The surface this nanobody covers on its target, bacterial DNA polymerase subunit beta, is one face of a helix, where a methionine and several small nonpolar residues lie beside an aspartate and an arginine. A loop near the N-terminus and a short stretch near the C-terminus flank it. All structures and binding effects here, however plausible, are computed predictions rather than measurements.

Target sequence: MTAAASVTKFGLPADVVMRLCAVFAGWPEITGVLLYGSRAKGTWRKASDIDLCLQADTLGVRDLLRIEGEIDDLLLPWKVDLSLWHQIEEEDLRGHIRRVAVELCPSDILAG

Starting nanobody: EVQLVESGGGLVQAGGSLRLSCVASGIISRGSLIAWYRQPPGNERDWVATILRGYTESADSVKGRFTVSRDNAKNTLYLQMNSLEPEDTATYYCWDERSKIWGQGTLVTVSS

In silico complex, binder last:
């Protein structure tokens, strides 16, 4: 999993975080990548999922499936759970994200 | 197809400096993540530094001593290595995330 002695962000190697952000940087419609769940709260375990919510008002389910395919090509050992902020209707989830979410990717990476 | 060619390695005394180059040939996406890794003798390959759209990140062990930069016009990635230590002795590899291609490596030997 960790092939290098590297800085850890949210319990993840920094090079892994960069590789995830490179996928999103390829999509100009994505203006933000919000990390939530246990990794955002600092309660993560080694095998914890990577829960991400994309700020991308013009993207839909077909785009999400394509992004998921690109993430699959990274061959990461964690499950990455993707959602679109504007498509989340469940209020408990929206409330959780509002309370805990942090930006995974610096905005200057996303400004393509 | 993409090819990566590293150069600039050699023998240097502790405290010295070297600049490595990684020249890409073929078609490289402008938003592609490109990184430096190193493999010390008898050890596994370790992440050193990454550049994505001008944003850079580096391993704690080299932070403040190594700087990665990119010349898009020459399709070249650089690793400026300062204050070299014997522990920096390794074969240094360039990696292109999109194409999943490694360069051939360039050997850096730091003597005391």
């Amino acid at each position: 999993m960790t092939a290098a002695a590297s800085v850890t962000k949210f319990g993840l190697p920094a090079d892994v975080v960069m590789r995830l952000c490179a996928v999103f940087a390829g999509w100009p419609e994505i203006t933000g990548v919000l990390l939530y769940g246990s990794r955002a709260k600092g309660t993560w375990r080694k095998a914890s999922d990577i829960d991400l919510c994309l700020q991308a008002d013009t993207l839909g389910v077909r785009d999400l499936l394509r992004i998921e395919g690109e993430i699959d090509d990274l061959l990461l050992p964690w499950k990455v759970d993707l959602s679109l902020w504007h498509q989340i209707e469940e209020e408990d989830l929206r409330g959780h994200i509002r309370r805990v979410a942090v930006e995974l990717c610096p905005s200057d990476i996303l400004a393509g | 197809e993409v090819q990566l060619v590293e150069s600039g390695g050699g023998l240097v005394q502790a405290g010295g400096s070297l600049r490595l180059s990684c020249v890409a040939s073929g078609i490289i996406s402008r938003g592609s993540l490109i990184a430096w890794y190193r493999q010390p003798p008898g050890n596994e390959r370790d992440w050193v530094a990454t550049i994505l759209r001008g944003y850079t990140e580096s391993a704690d062990s080299v932070k403040g001593r190594f700087t990665v930069s990119r010349d898009n016009a020459k399709n070249t990635l650089y690793l400026q290595m300062n204050s070299l230590e014997p522990e920096d002795t390794a074969t240094y590899y360039c990696w292109d995330e999109r194409s999943k291609i490694w360069g051939q490596g360039t050997l850096v030997t730091v003597s005391s």

Numbering runs sequentially along each chain, not by an antibody scheme. Each mutant is made from, and compared with, the baseline, meaning the best design so far.

## K100->N

The mutant K100->N is predicted to be strongly affinity-lowering. The binder's K100, in CDR3, lies near the target's R19, so removing its positive charge might seem helpful. Yet with asparagine the nanobody has no reliably modelled position on the target. The contacts do not explain why, and lysine stays.

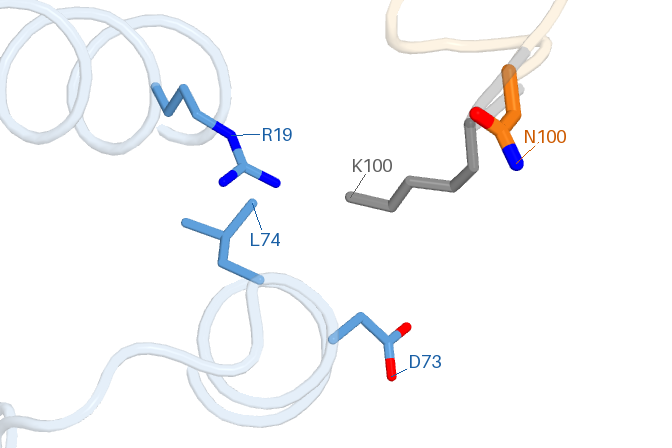
K100->N, with the old side chain in gray, the new one in orange, and target residues R19, D73 and L74 in blue. Each close-up shows one of several predicted models, with close polar atoms joined by dashes; the text counts only contacts that most of the models share.

## A59->F

A59->F in the binder leaves predicted binding about as it is. This CDR2 alanine makes no lasting contact, whereas phenylalanine reaches the target's A5 and S6. Extra contact with this loop apparently adds little, and the mutation is not kept.

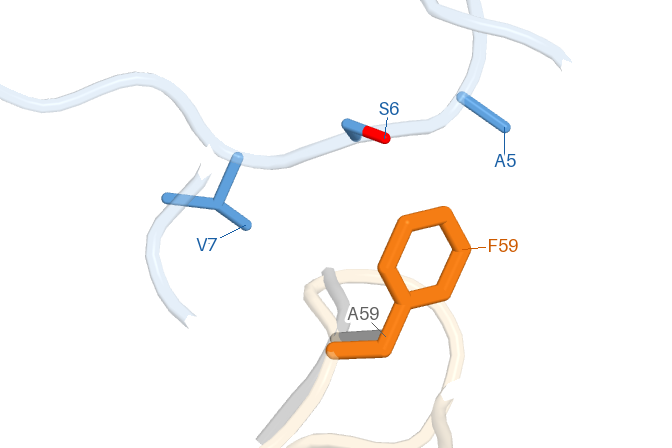
A59->F beside target residues A5, S6 and V7.

## S32->G

In terms of predicted binding, S32->G is an improvement and becomes the baseline. Neither serine nor glycine at this CDR1 position holds a contact with the target, but the binder's L52 now also rests against the target's M18. Glycine permits backbone shapes that serine disfavors, which may let the neighboring loops settle more closely on the helix.

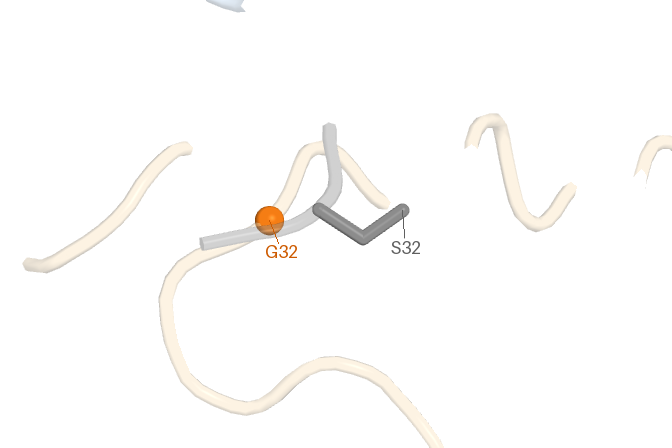
S32->G, with no target residue near enough to be drawn.

## A59->Q

The mutant A59->Q is modelled as affinity-preserving and is not carried forward. In the current baseline, alanine just grazes the target's S6, and glutamine only brushes A5, S6 and V7. As with phenylalanine, a longer side chain at this edge seems to make little difference.

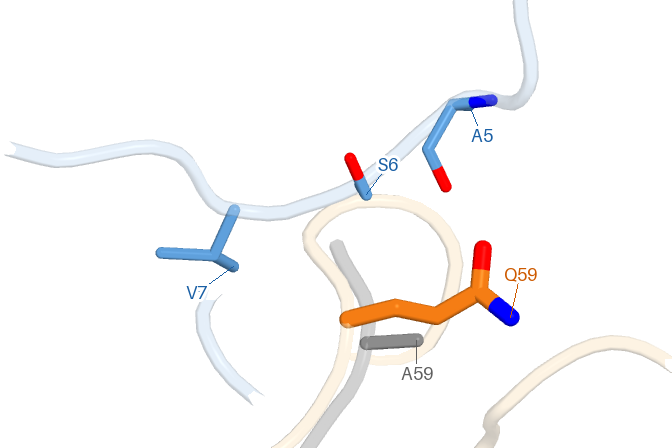
A59->Q beside target residues A5, S6 and V7.

## Y55->D

Y55->D in the binder greatly weakens predicted binding. The CDR2 tyrosine lies against the target's M18, P106 and I109, and with aspartate no dependable arrangement of the complex emerges. A short, charged side chain probably suits this nonpolar patch poorly, and the target's nearby D108 may repel it.

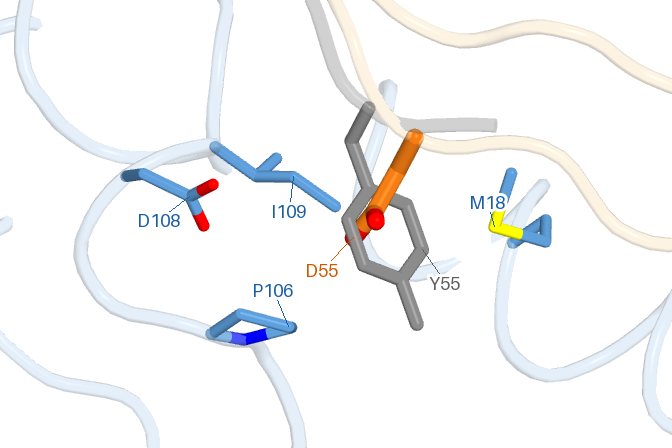
Y55->D with target residues M18, P106, D108 and I109.

## Y55->F

For computed binding, Y55->F is neither a gain nor a loss, so the baseline keeps tyrosine. Phenylalanine covers the same target residues, M18, P106 and I109. Since only the hydroxyl is missing, the ring appears to be the useful part of tyrosine here.

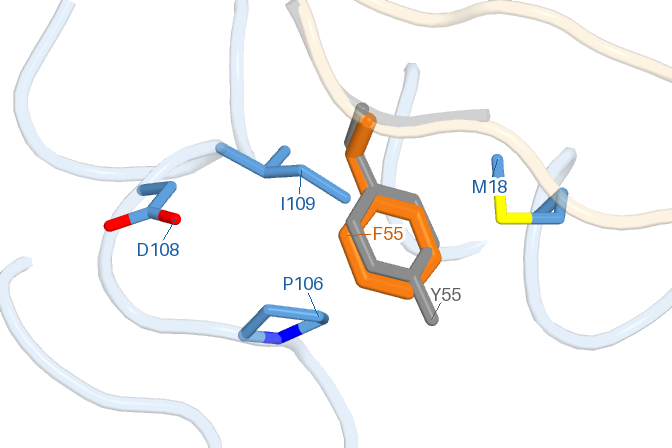
Y55->F with target residues M18, P106, D108 and I109.

## Y55->N

The mutant Y55->N is expected to lower affinity. Asparagine makes a hydrogen bond to the target's D108 and still touches I109, but gives up M18 and P106. The binder's L52 also loses the target's M18. The new polar bond seemingly cannot repay the lost nonpolar contact.

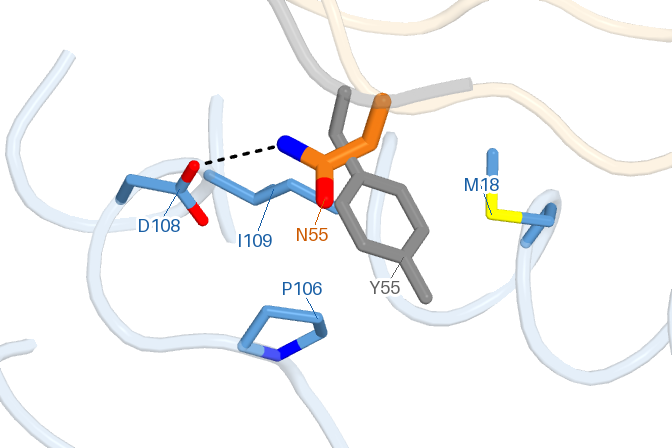
Y55->N with target residues M18, P106, D108 and I109.

## L33->I

L33->I in the binder's CDR1 weakens modelled binding. Leucine spans the target's M18, R19 and A22, whereas isoleucine misses R19. Elsewhere, binder L52 loses target M18, although binder D60 and E97 gain contacts with target S6 and L74, respectively. Isoleucine branches closer to the backbone, so shape, rather than size, is the likely problem.

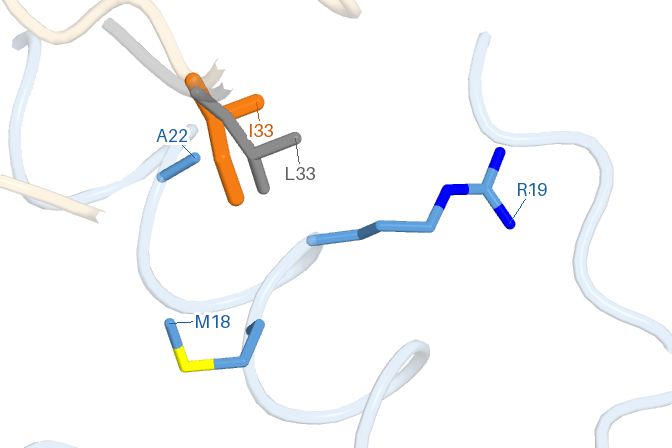
L33->I against target residues M18, R19 and A22.

## R53->F

In terms of predicted binding, R53->F is a large step backward from the baseline. The CDR2 arginine leans on the target's A25 and hydrogen-bonds to the backbone of A25 and I109. The mutant cannot be placed on the target with confidence, perhaps because a rigid ring donates no such bonds and is harder to accommodate.

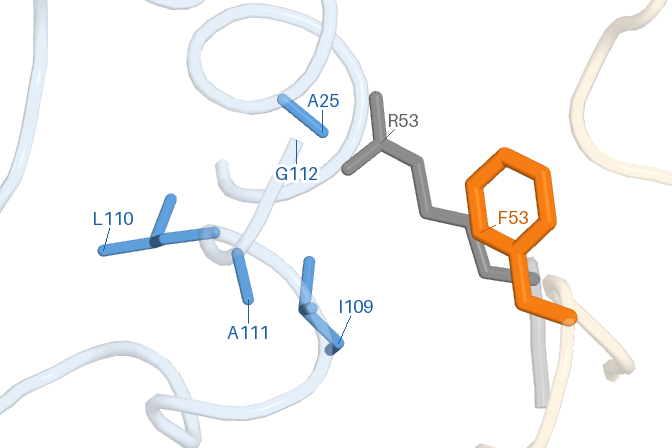
R53->F laid onto the baseline's pose, with target residues A25 and I109 through G112.

## T50->P

The mutant T50->P is computed to lower affinity sharply. Both residues at this CDR2 position touch the target's M18, but the binder's E57 loses its own contact with that methionine. This seems a small change for so large an effect. Proline restricts the backbone and lacks an amide hydrogen, so it may distort the supporting strand.

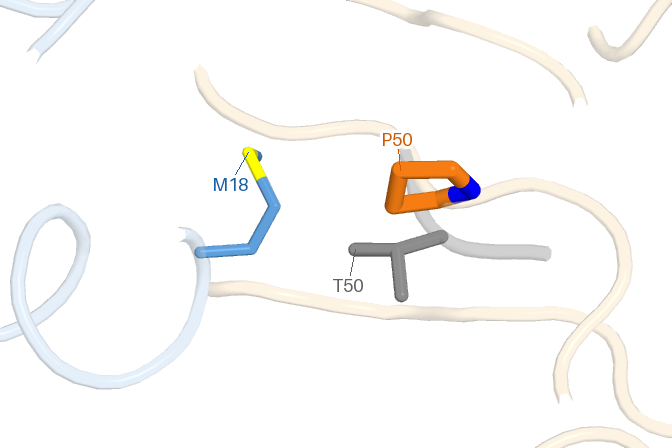
T50->P next to target residue M18.

## L52->Y

L52->Y in the binder severely weakens predicted binding. The CDR2 leucine nestles among the target's M18, C21, A22 and I109, bridging the helix and the C-terminal stretch. With tyrosine, the binding geometry becomes uncertain, plausibly because the larger, flatter side chain does not fit this hollow.

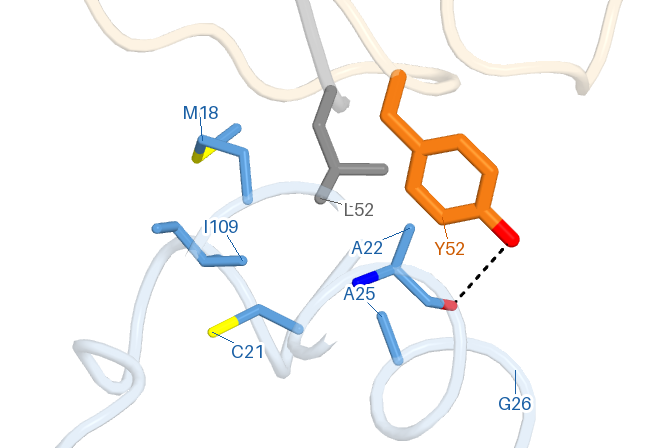
L52->Y among target residues including M18, C21, A22 and I109.

## Y55->H

For modelled binding, Y55->H is an improvement over the baseline, and it is carried forward with S32->G. Histidine keeps the contacts with the target's M18, P106 and I109, while also touching D108 and hydrogen-bonding to it. The binder's framework Y37 gains a hydrogen bond to the target's D15 as well. Histidine seems to unite what phenylalanine and asparagine offer separately: a ring for the nonpolar patch and a polar partner for the aspartate.

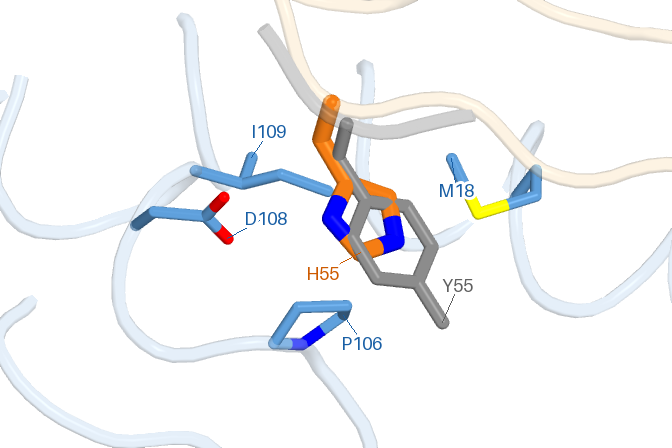
Y55->H with target residues M18, P106, D108 and I109.

## L52->E

The mutant L52->E is predicted to be strongly affinity-lowering. Where leucine sits among the target's M18, C21, A22 and I109, glutamate yields no trustworthy model of the complex. Burying a charge among nonpolar groups is costly. Together with the tyrosine result, this suggests that the site needs both modest size and hydrophobic character.

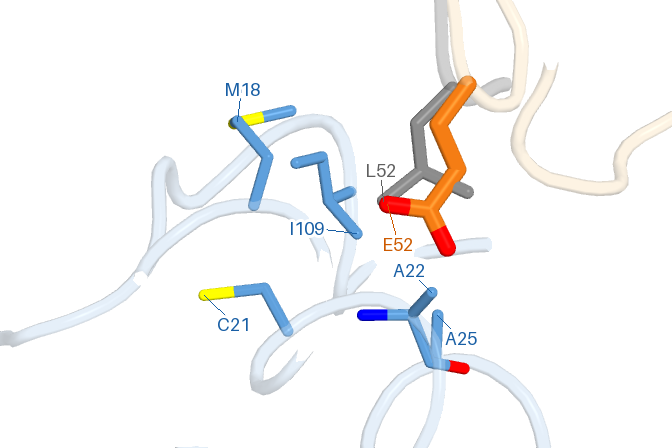
L52->E laid onto the baseline's pose, with target residues M18, C21, A22, A25 and I109.

## K100->D

K100->D in the binder greatly weakens computed binding. Reversing the charge could in principle attract the target's R19, but aspartate finds no stable partner, and the binder's E97 stops packing against that arginine. Since asparagine also fares badly, lysine may help hold CDR3 in shape, though the contacts do not establish this.

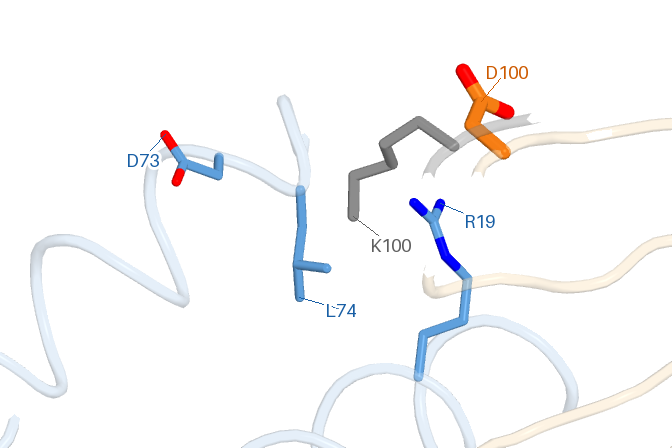
K100->D near target residues R19, D73 and L74.

## R53->A

In terms of expected binding, R53->A is a step backward. In this baseline, arginine touches the target's A25 and hydrogen-bonds to its backbone, while alanine merely skims the target's D108. The bond between binder Y37 and target D15 also disappears. With both a small and a bulky replacement losing ground, arginine's reach and hydrogen bonding probably matter.

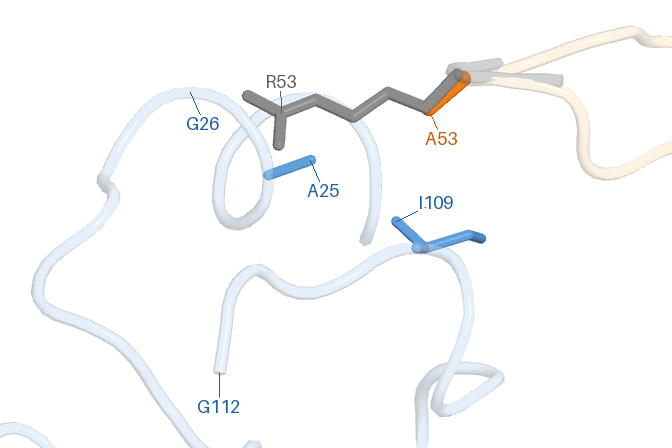
R53->A with target residues A25, G26, I109 and G112.

## I34->M

The mutant I34->M is predicted to be affinity-enhancing, and the mutation joins S32->G and Y55->H in the baseline. Neither residue at this CDR1 position keeps in touch with the target, so the contacts leave the gain unexplained. One possibility is that methionine adjusts the nanobody's internal packing next to its own L33.

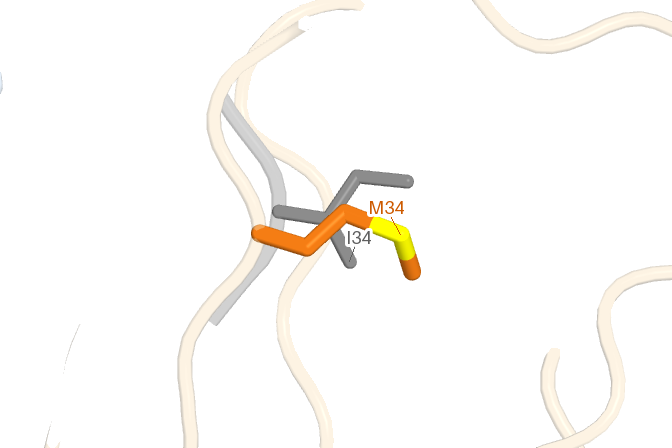
I34->M, with no target residue near enough to be drawn.

## R53->D

R53->D in the binder weakens predicted binding. The baseline's arginine rests on the target's A25 and I109 and hydrogen-bonds to their backbone. Aspartate holds no contact with the target, and binder L52 loses target C21. Like phenylalanine and alanine, aspartate has no side-chain donor for backbone carbonyls, which may be their shared shortcoming.

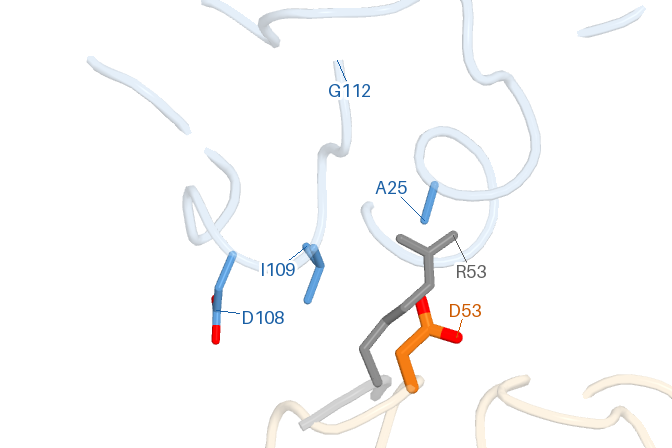
R53->D with target residues A25, D108, I109 and G112.

## E97->P

For modelled binding, E97->P is a large step backward from the baseline. The CDR3 glutamate lies against the target's R19 and forms a salt bridge with it, whereas proline makes no persistent contact. The binder's H55 also loses its hydrogen bond to target D108, and binder K100 is no longer close to target R19. The lost charge pair and a constrained backbone may both contribute, and this mutant cannot separate them.

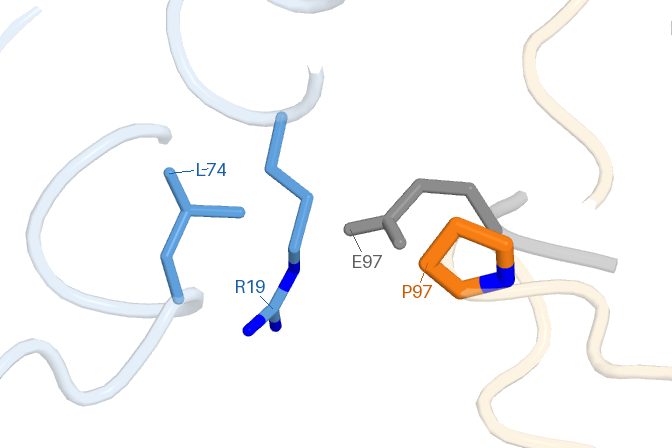
E97->P near target residues R19 and L74.

## The resulting design

The best design overall is S32->G + I34->M + Y55->H. It is predicted to bind far better than the starting nanobody, and its interface is modelled with confidence.

Final nanobody: EVQLVESGGGLVQAGGSLRLSCVASGIISRGGLMAWYRQPPGNERDWVATILRGHTESADSVKGRFTVSRDNAKNTLYLQMNSLEPEDTATYYCWDERSKIWGQGTLVTVSS

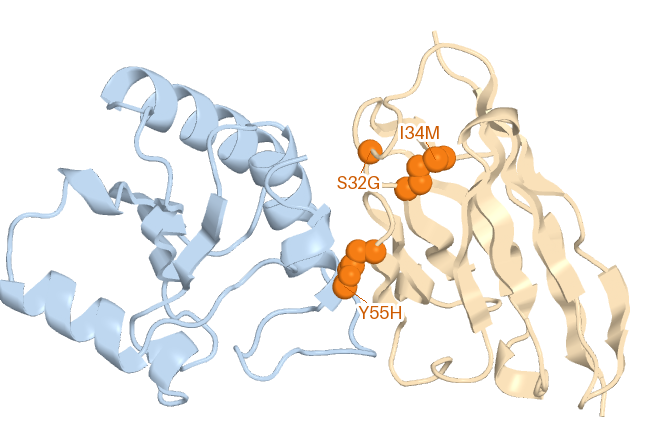
The whole final complex, with the target in pale blue, the binder in pale orange, and the changes S32->G + I34->M + Y55->H as orange spheres.

## What this target wants from a binder

The predictions favor a closely fitted, largely nonpolar cover over the target's M18 and its neighbors C21, A22 and I109. Leucine suits binder positions 33 and 52, with binder T50 and E57 also surrounding the methionine. Binder position 55 calls for a ring, and histidine does best among those tried, probably because it also bonds to the target's D108.

Around this center, the favored design has polar partners: binder R53 for the backbone of target A25 and I109, and binder E97 for target R19. From the binder's framework, Y37 bonds to target D15, W47 lies against target S6, A14 and D15, and D60 makes a backbone hydrogen bond with target S6, though no mutant tests these residues. The predictions also favor glycine at binder position 32 and methionine at 34, which appear to act indirectly, and lysine at 100 despite the like charge nearby. Larger side chains at binder position 59 bring no clear benefit.

In the binder, the predictions argue against extra bulk or negative charge at 52, isoleucine at 33, short polar side chains at 55, proline at 50 or 97, and giving up R53 or K100.